# Side-chain changes in a minibinder for an HxlR-type helix-turn-helix protein

Our target was a bacterial HTH hxlR-type domain-containing protein.

Target sequence: MKAEAEKDERLTCEVETTLKVIGGRWKVLIIRELLSGIKRFGELQRALPGITQKMLTQQLREMEEDGIIHRQVYAQIPPKVEYSLTPLGVSLQPILHAMHEWAVKHYYQTNINQKSQVEPI

Starting binder: SLLRLLRVNIRPSQKDVRYIRRFIREDRQELREARAAGDTAEIRKARRDIRGDIRLLRADRRYVQRLKRAARALQ

Here is the predicted structure of the unmutated complex.
């Protein structure tokens, strides 16, 4: 009984840590793009409508600090920079898939056939 | 639970709004510097950046409000 109270206190941080890694508007979308392969900065920016260069830079920095993406600089002129998922980043795919499946089930009853509109929450 | 997941996502999205407010301040400073230098190309760039960041701020604030409404509806 006593050990469970201590585990409960620590476990709240672990769930929030996972959601911090994938939380916000952009990080899930960036992971989705990088699951399809290695990308350069401009490719990511074009794939994320509405993101600005400063915002994408900030998101990528945080994701690199969290260890879910890898930034590779190739020593050439001009330098080439590429982004990819680390093994840790790839391991998030089943979690994102489960979130997708859950959302589909819960919005099935709300006529989600309207593809041209922003989906309701 | 779903309510908890929605609430936890609000905090990172609010952080993004704070980033964009900082970016707008930076864009405005860049515009002031470009005007002082008479650099018309940099003036045009800074104006584009301001418009882009303001559009993003409005979109992200709407996103945060949708998350908050969804969280309230689940209570």
């Amino acid at each position: 009984m006593k050990a469970e109270a201590e585990k409960d206190e620590r476990l709240t941080c672990e769930v929030e840590t996972t959601l911090k890694v994938i939380g916000g508007r952009w990080k899930v979308l960036i992971i989705r793009e990088l699951l399809s392969g290695i990308k350069r900065f401009g490719e990511l920016q074009r794939a994320l409508p509405g993101i600005t260069q400063k915002m994408l830079t900030q998101q990528l920095r945080e994701m690199e600090e969290d260890g879910i993406i890898h930034r590779q600089v190739y020593a050439q002129i001009p330098p080439k920079v590429e982004y990819s998922l680390t093994p840790l980043g790839v391991s998030l795919q089943p979690i994102l898939h489960a979130m997708h499946e859950w959302a589909v089930k819960h919005y099935y009853q709300t006529n989600i056939n309207q593809k041209s509109q922003v989906e309701p929450i | 639970s779903l309510l908890r997941l929605l609430r936890v996502n609000i905090r990172p999205s609010q952080k993004d709004v704070r980033y964009i407010r900082r970016f707008i301040r930076e864009d405005r400073q860049e515009l002031r510097e470009a005007r002082a230098a008479g650099d018309t190309a940099e003036i045009r760039k800074a104006r584009r950046d301001i418009r882009g960041d303001i559009r993003l701020l409005r979109a992200d604030r709407r996103y945060v409000q949708r998350l908050k409404r969804a969280a309230r509806a689940l209570q």

Every structure and binding effect you will meet here was computed, and none was observed in an experiment.

## Q14E/A59E

We began with Q14E/A59E. In the binder's first helix, Q14 had no steady target contact, and in its second, A59 only grazed target R25. Predicted binding was enhanced, and this variant became the running best.

E14 remained unengaged, but E59 formed a salt bridge with R25, while binder Y63 stopped packing there. A second acid beside that arginine, joining binder D60, probably helped, though the changes were not tried separately.

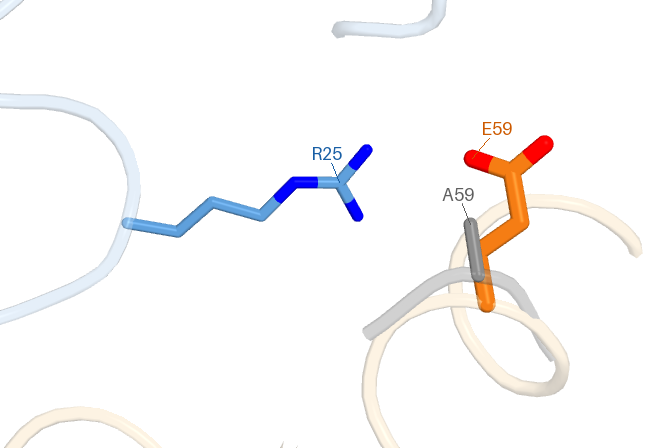
A59E beside target R25, with the old side chain gray, the new one orange and target residues blue. Each close-up shows one of several predicted models, with close polar atoms joined by dashes; the discussion ignores those that don't recur across predictions.

## F23L/E26M

In the first helix, F23 packed against target K54, M55 and Q58, and E26 formed a salt bridge with K54. By the model's reckoning, F23L/E26M was a far weaker binder than the running best.

No reliable bound arrangement emerged. Shrinking the aromatic side chain and removing the charge could both have mattered.

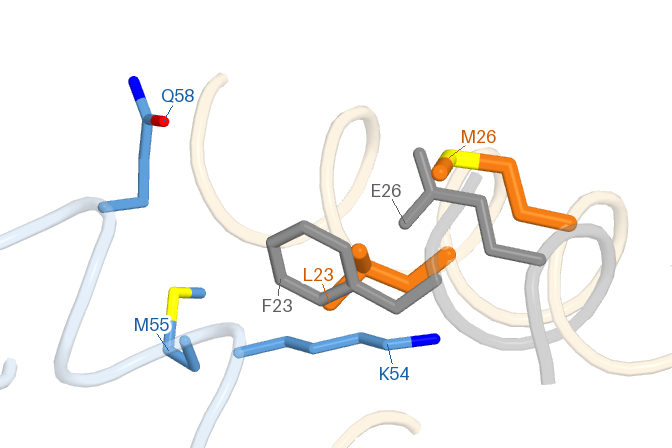
F23L/E26M with target K54, M55 and Q58.

## R11L/D27T

Along the same helix, R11 brushed target K20, and D27 made a salt bridge with target K54. Here R11L/D27T lowered predicted binding.

L11 found no steady partner, and binder P12 left target G23. T27 still hydrogen-bonded to K54, but a neutral hydroxyl may have been a poor substitute for a negative charge.

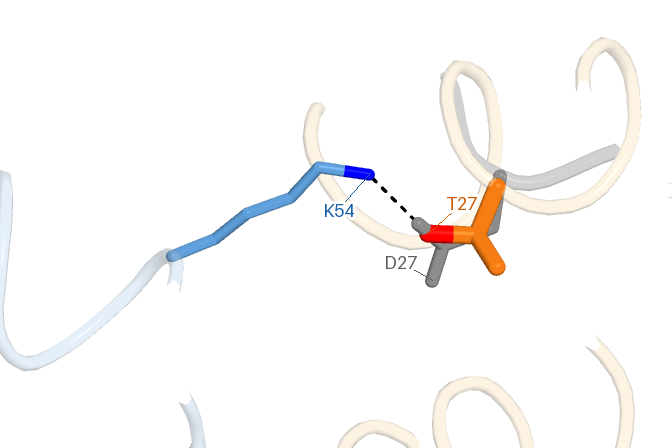
D27T beside target K54.

## E26N/R55V

Next came E26N/R55V, replacing the binder's E26, paired with target K54, and R55, a second-helix residue without steady contact. Modelled binding was diminished.

N26 scarcely reached the lysine, and V55 found no partner. The lost salt bridge was a plausible cause, although valine also suits a helix less well than arginine.

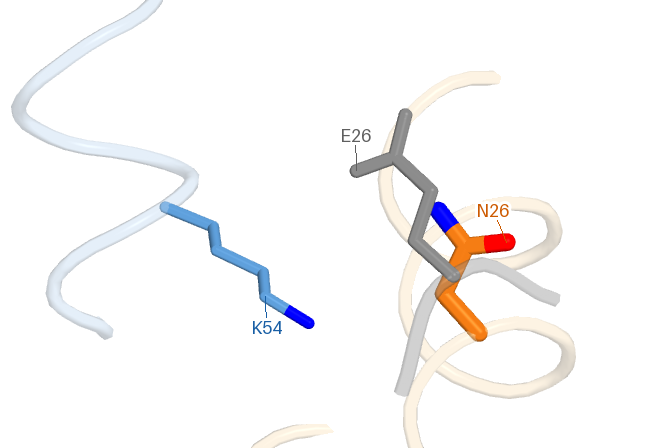
E26N beside target K54.

## K15D/E30M

Both of these first-helix residues made salt bridges, K15 with target E62 and E30 with target K54. The K15D/E30M variant was predicted to bind far more weakly than the running best.

Neither replacement held a contact. Binder Y19 also lost its hydrogen bond to target Q58, and binder D53 its packing on target T52. Beyond removing the bridges, placing an acid near E62 may have added repulsion.

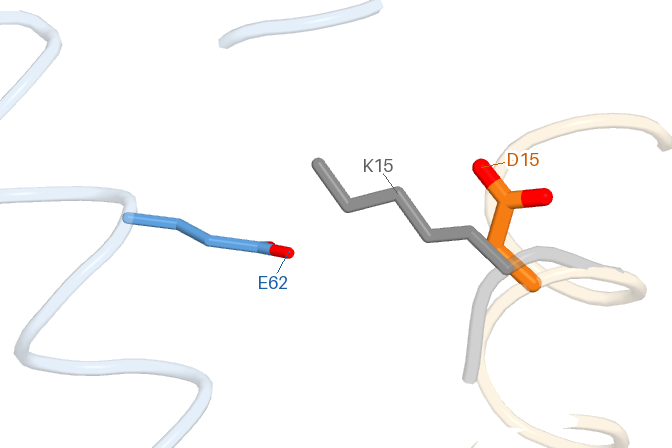
K15D near target E62.

## V8L/E30R

Early in the first helix, V8 packed against target E16 and L19, while farther along E30 paired with target K54. Here V8L/E30R reduced computed binding.

L8 kept the same partners, but R30 had none, and binder D53 let go of target T52. I would suspect the positive charge placed near a lysine, though the larger leucine was not cleared of blame.

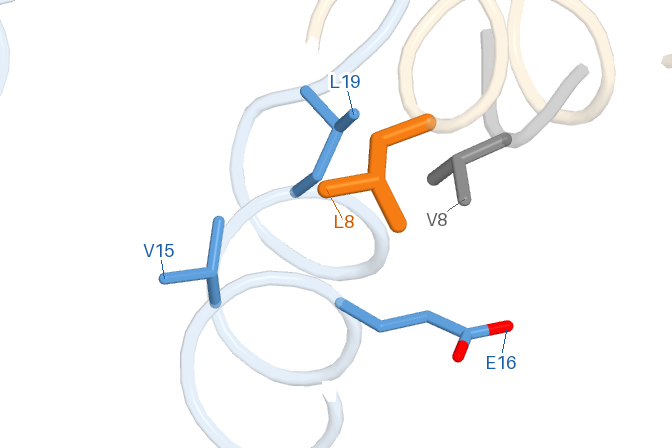
V8L with target V15, E16 and L19.

## R4L/Y19K

Now consider R4L/Y19K, both in the first helix. R4 lightly touched target T12 and E16, while Y19 packed against and hydrogen-bonded to target Q58 and E62. Predicted binding was essentially unaffected, and the running best stayed.

L4 had no steady contact, though binder L2 picked up target W102. K19 packed on Q58 and bridged to E62, while binder K15 lost its own bridge there. The gains and losses may simply have cancelled.

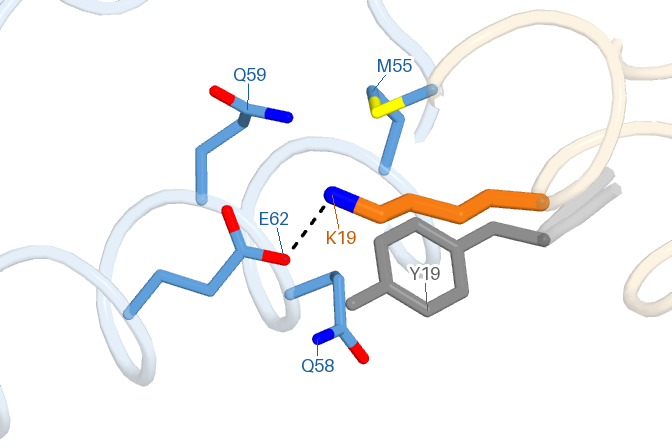
Y19K with target M55, Q58, Q59 and E62.

## K15V/D53E

Binder K15 paired with target E62, and D53, in the second helix, hydrogen-bonded to and packed on target T52. In the model, K15V/D53E was a weaker binder than the running best.

V15 lost the salt bridge, and E53 kept only the packing. Binder R4 gained packing on target T12, apparently without compensating. Glutamate preserved the charge but may have been too long for the hydrogen bond.

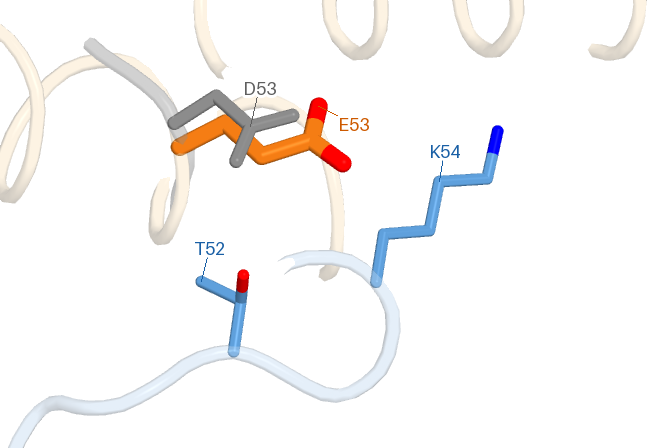
D53E with target T52 and K54.

## N9Y/D60W

In the first helix N9 grazed target G23, and in the second D60 formed a salt bridge with target R25. Here N9Y/D60W lowered expected binding.

Y9 only brushed target L19, while W60 packed against R25. Aromatic rings can sit well against arginine, but this one seemingly did not make up for the lost charge pair.

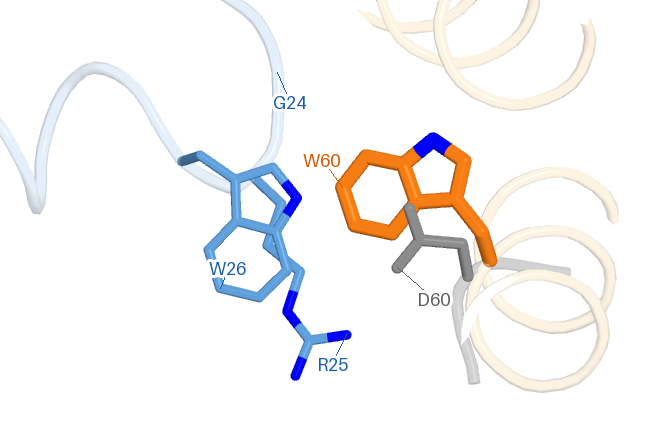
D60W with target G24, R25 and W26.

## D16L/F23L

We then examined D16L/F23L in the first helix. D16 packed on target M55 and hydrogen-bonded to target Q59, while F23 lay against target K54, M55 and Q58. Predicted binding was greatly diminished.

The model could not place the binder with confidence. Both F23L variants ended this way, casting suspicion on the missing ring, although leucine at 16 also could not supply aspartate's hydrogen bond.

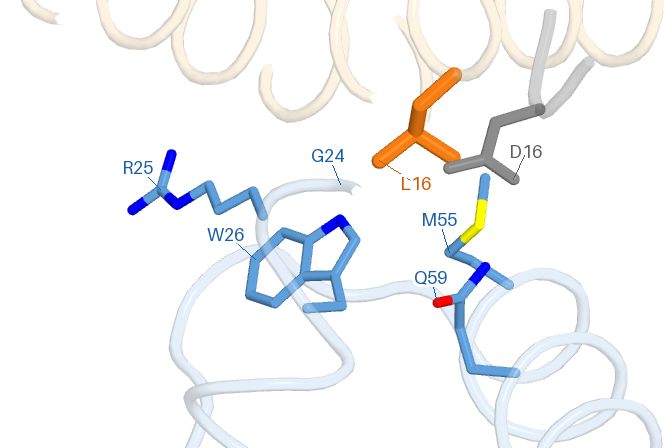
D16L with target G24, R25, W26, M55 and Q59.

## F23A/L56N

These residues met target M55 from different binder helices, with F23 also covering target K54 and Q58, and L56 covering target W26. By the model's reckoning, F23A/L56N bound far more weakly than the running best.

A23 reached only K54, and N56 hydrogen-bonded to the backbone of target G50. Binder D16 came off M55, and binder Y19 off target E62. Stripping hydrophobic cover from M55 and W26 was the likely cost.

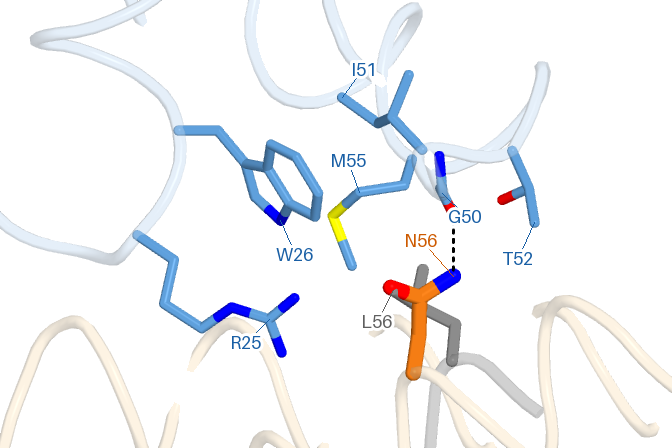
L56N with target R25, W26, G50, I51, T52 and M55.

## L5I/R22F

These first-helix contacts were faint, L5 with target V15 and L19, and R22 with target Q58. Here L5I/R22F weakened modelled binding.

Neither new side chain held a contact. Binder Y63 regained target R25, while binder K15 moved near the like charge of target K27. That repulsion might have contributed, but the contacts gave no clear explanation.

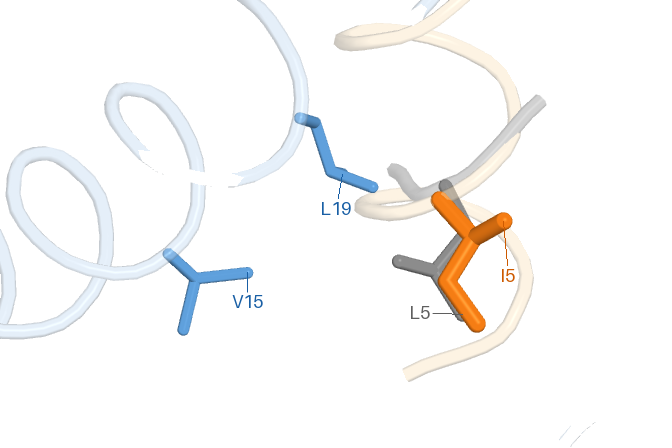
L5I with target V15 and L19.

## D27Q/L56T

With D27Q/L56T, we replaced an acid bridging to target K54 and a leucine packed against target W26 and M55. Computed binding was sharply diminished.

Q27 merely packed on the lysine, and T56 hydrogen-bonded to the backbone of target G50. As with asparagine at 56, that bond probably could not replace hydrophobic packing, and a salt bridge was gone too.

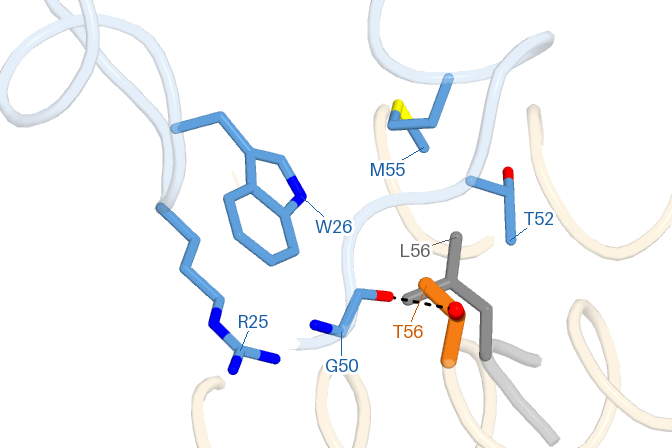
L56T with target R25, W26, G50, T52 and M55.

## Y19T/D27W

Binder Y19 supplied packing and hydrogen bonds to target Q58 and E62, and binder D27 paired with target K54. The Y19T/D27W variant was predicted to be a far weaker binder than the running best.

It yielded no trustworthy complex. Threonine may have been too short to span tyrosine's contacts, and tryptophan brought bulk where a charge had been.

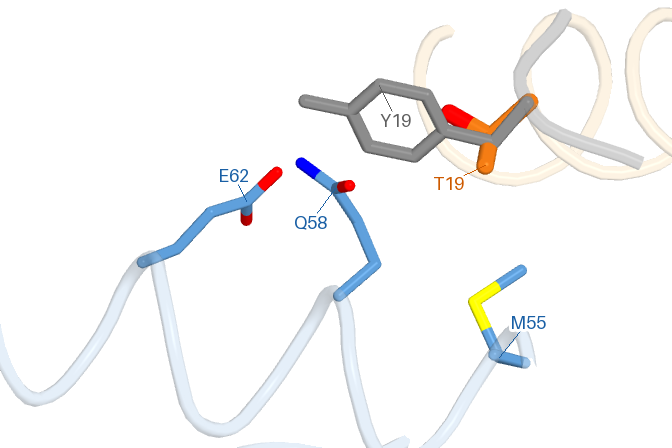
Y19T with target M55, Q58 and E62.

## Y19I/L56M

Again binder Y19 engaged target Q58 and E62, while binder L56 rested on target W26 and M55. Here Y19I/L56M lowered predicted binding.

I19 packed on M55 and Q58 but lost E62 and the hydrogen bonds. M56 kept leucine's partners and added target I51 and T52, while binder D53 stopped packing on T52. With the hydrophobic cover preserved, losing the polar contacts at 19 seemed the likelier cause.

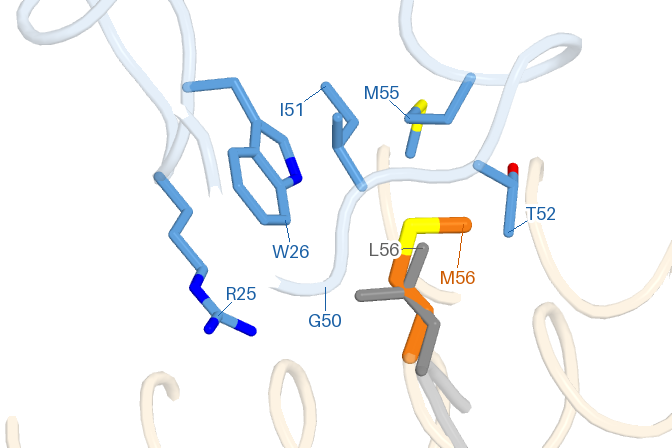
L56M with target R25, W26, G50, I51, T52 and M55.

## P12A/T40R

Take P12A/T40R. P12, within the first helix, packed on target G23, and T40, in the second, had no steady contact. Modelled binding was enhanced, and both changes entered the running best.

A12 kept G23, R40 found no partner, and binder L5 now packed on target V15 and L19. Removing a proline may have let the helix settle against that hydrophobic patch, although an indirect contribution from R40 remained possible.

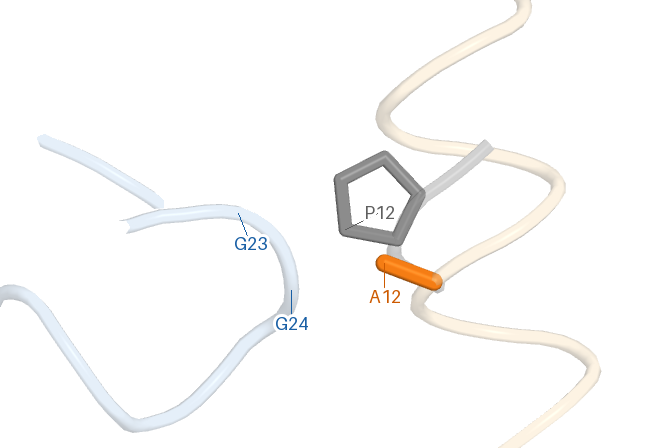
P12A with target G23 and G24.

## Y19K/R66P

Binder Y19 still held target Q58 and E62, while R66, in the second helix, had no steady contact. In the model, Y19K/R66P was a far weaker binder than the new running best.

K19 again packed on Q58 and took over the E62 bridge from binder K15, and binder E26 regained a bridge to target K54. P66 had no steady contact. Since Y19K had been tolerated alongside R4L, proline disrupting the helix was the likelier explanation.

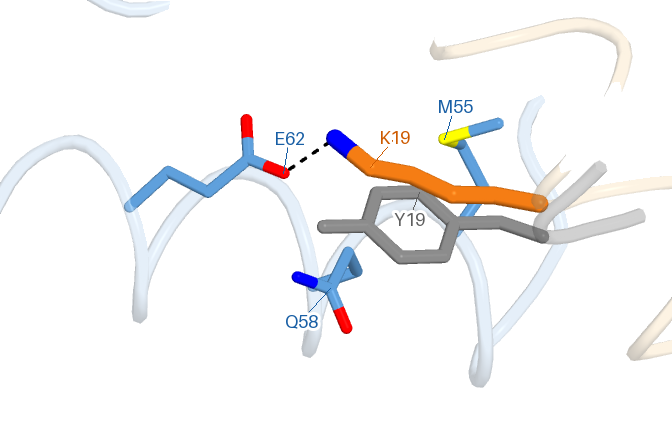
Y19K with target M55, Q58 and E62.

## N9Q/I20L

In the first helix, N9 now hydrogen-bonded to the backbone of target G24, and I20 packed on target M55. Here N9Q/I20L raised predicted binding, and both changes were kept.

Q9 and L20 retained those contacts, while binder A12 left target G23, so the contacts did not explain the gain. Both replacements generally suit helices better, which may have helped.

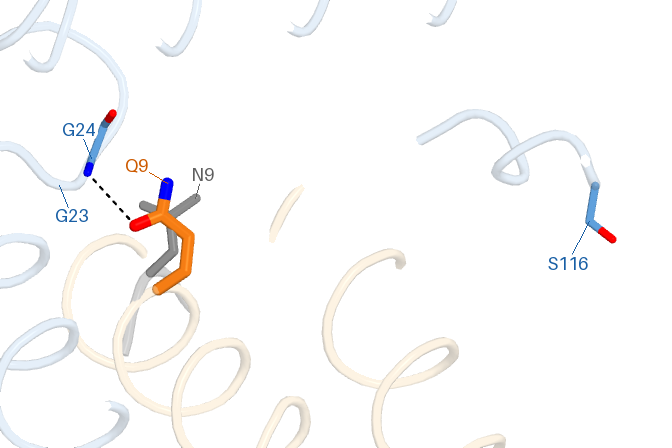
N9Q with target G23, G24 and S116.

## The design carrying N9Q/P12A/Q14E/I20L/T40R/A59E

That variant was the overall best, predicted to bind far better than the starting design, with a confidently modelled interface.

Final binder: SLLRLLRVQIRASEKDVRYLRRFIREDRQELREARAAGDRAEIRKARRDIRGDIRLLREDRRYVQRLKRAARALQ

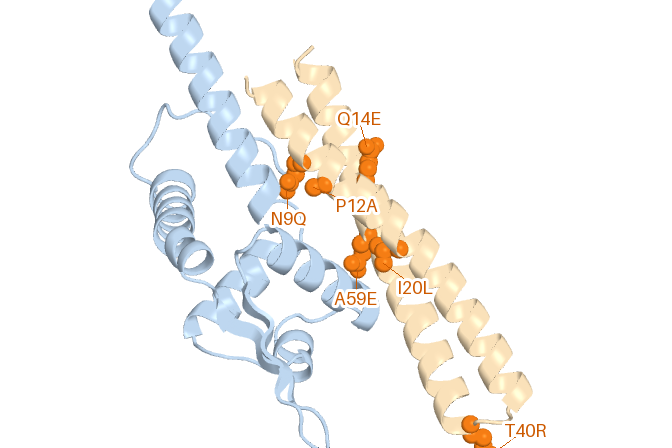
The final complex, with the target pale blue, the binder pale orange and side chains that differ from the start shown as orange spheres.

## What this target wants from a binder

Remembering that changes always came in pairs, we can say that the predictions favored hydrophobic cover over target M55 and W26: an aromatic at binder position 23 and leucines at 20 and 56. Binder L5 and V8 covered another patch around target L19.

Around these, the predictions favored matched charges: acids at binder 26, 27 and 30 for target K54, acids at 59 and 60 for target R25, and lysine at 15 for target E62. Position 19 suited a long side chain with a polar tip, tyrosine or possibly lysine, reaching target Q58 and E62. The favored design also hydrogen-bonded through binder Q9, D16 and D53 to the target's G24 backbone, Q59 and T52, respectively.

The predictions argued against shrinking F23, putting small polar residues at 56, neutralizing or reversing the paired charges, and placing proline within either helix, even where it would not touch the target.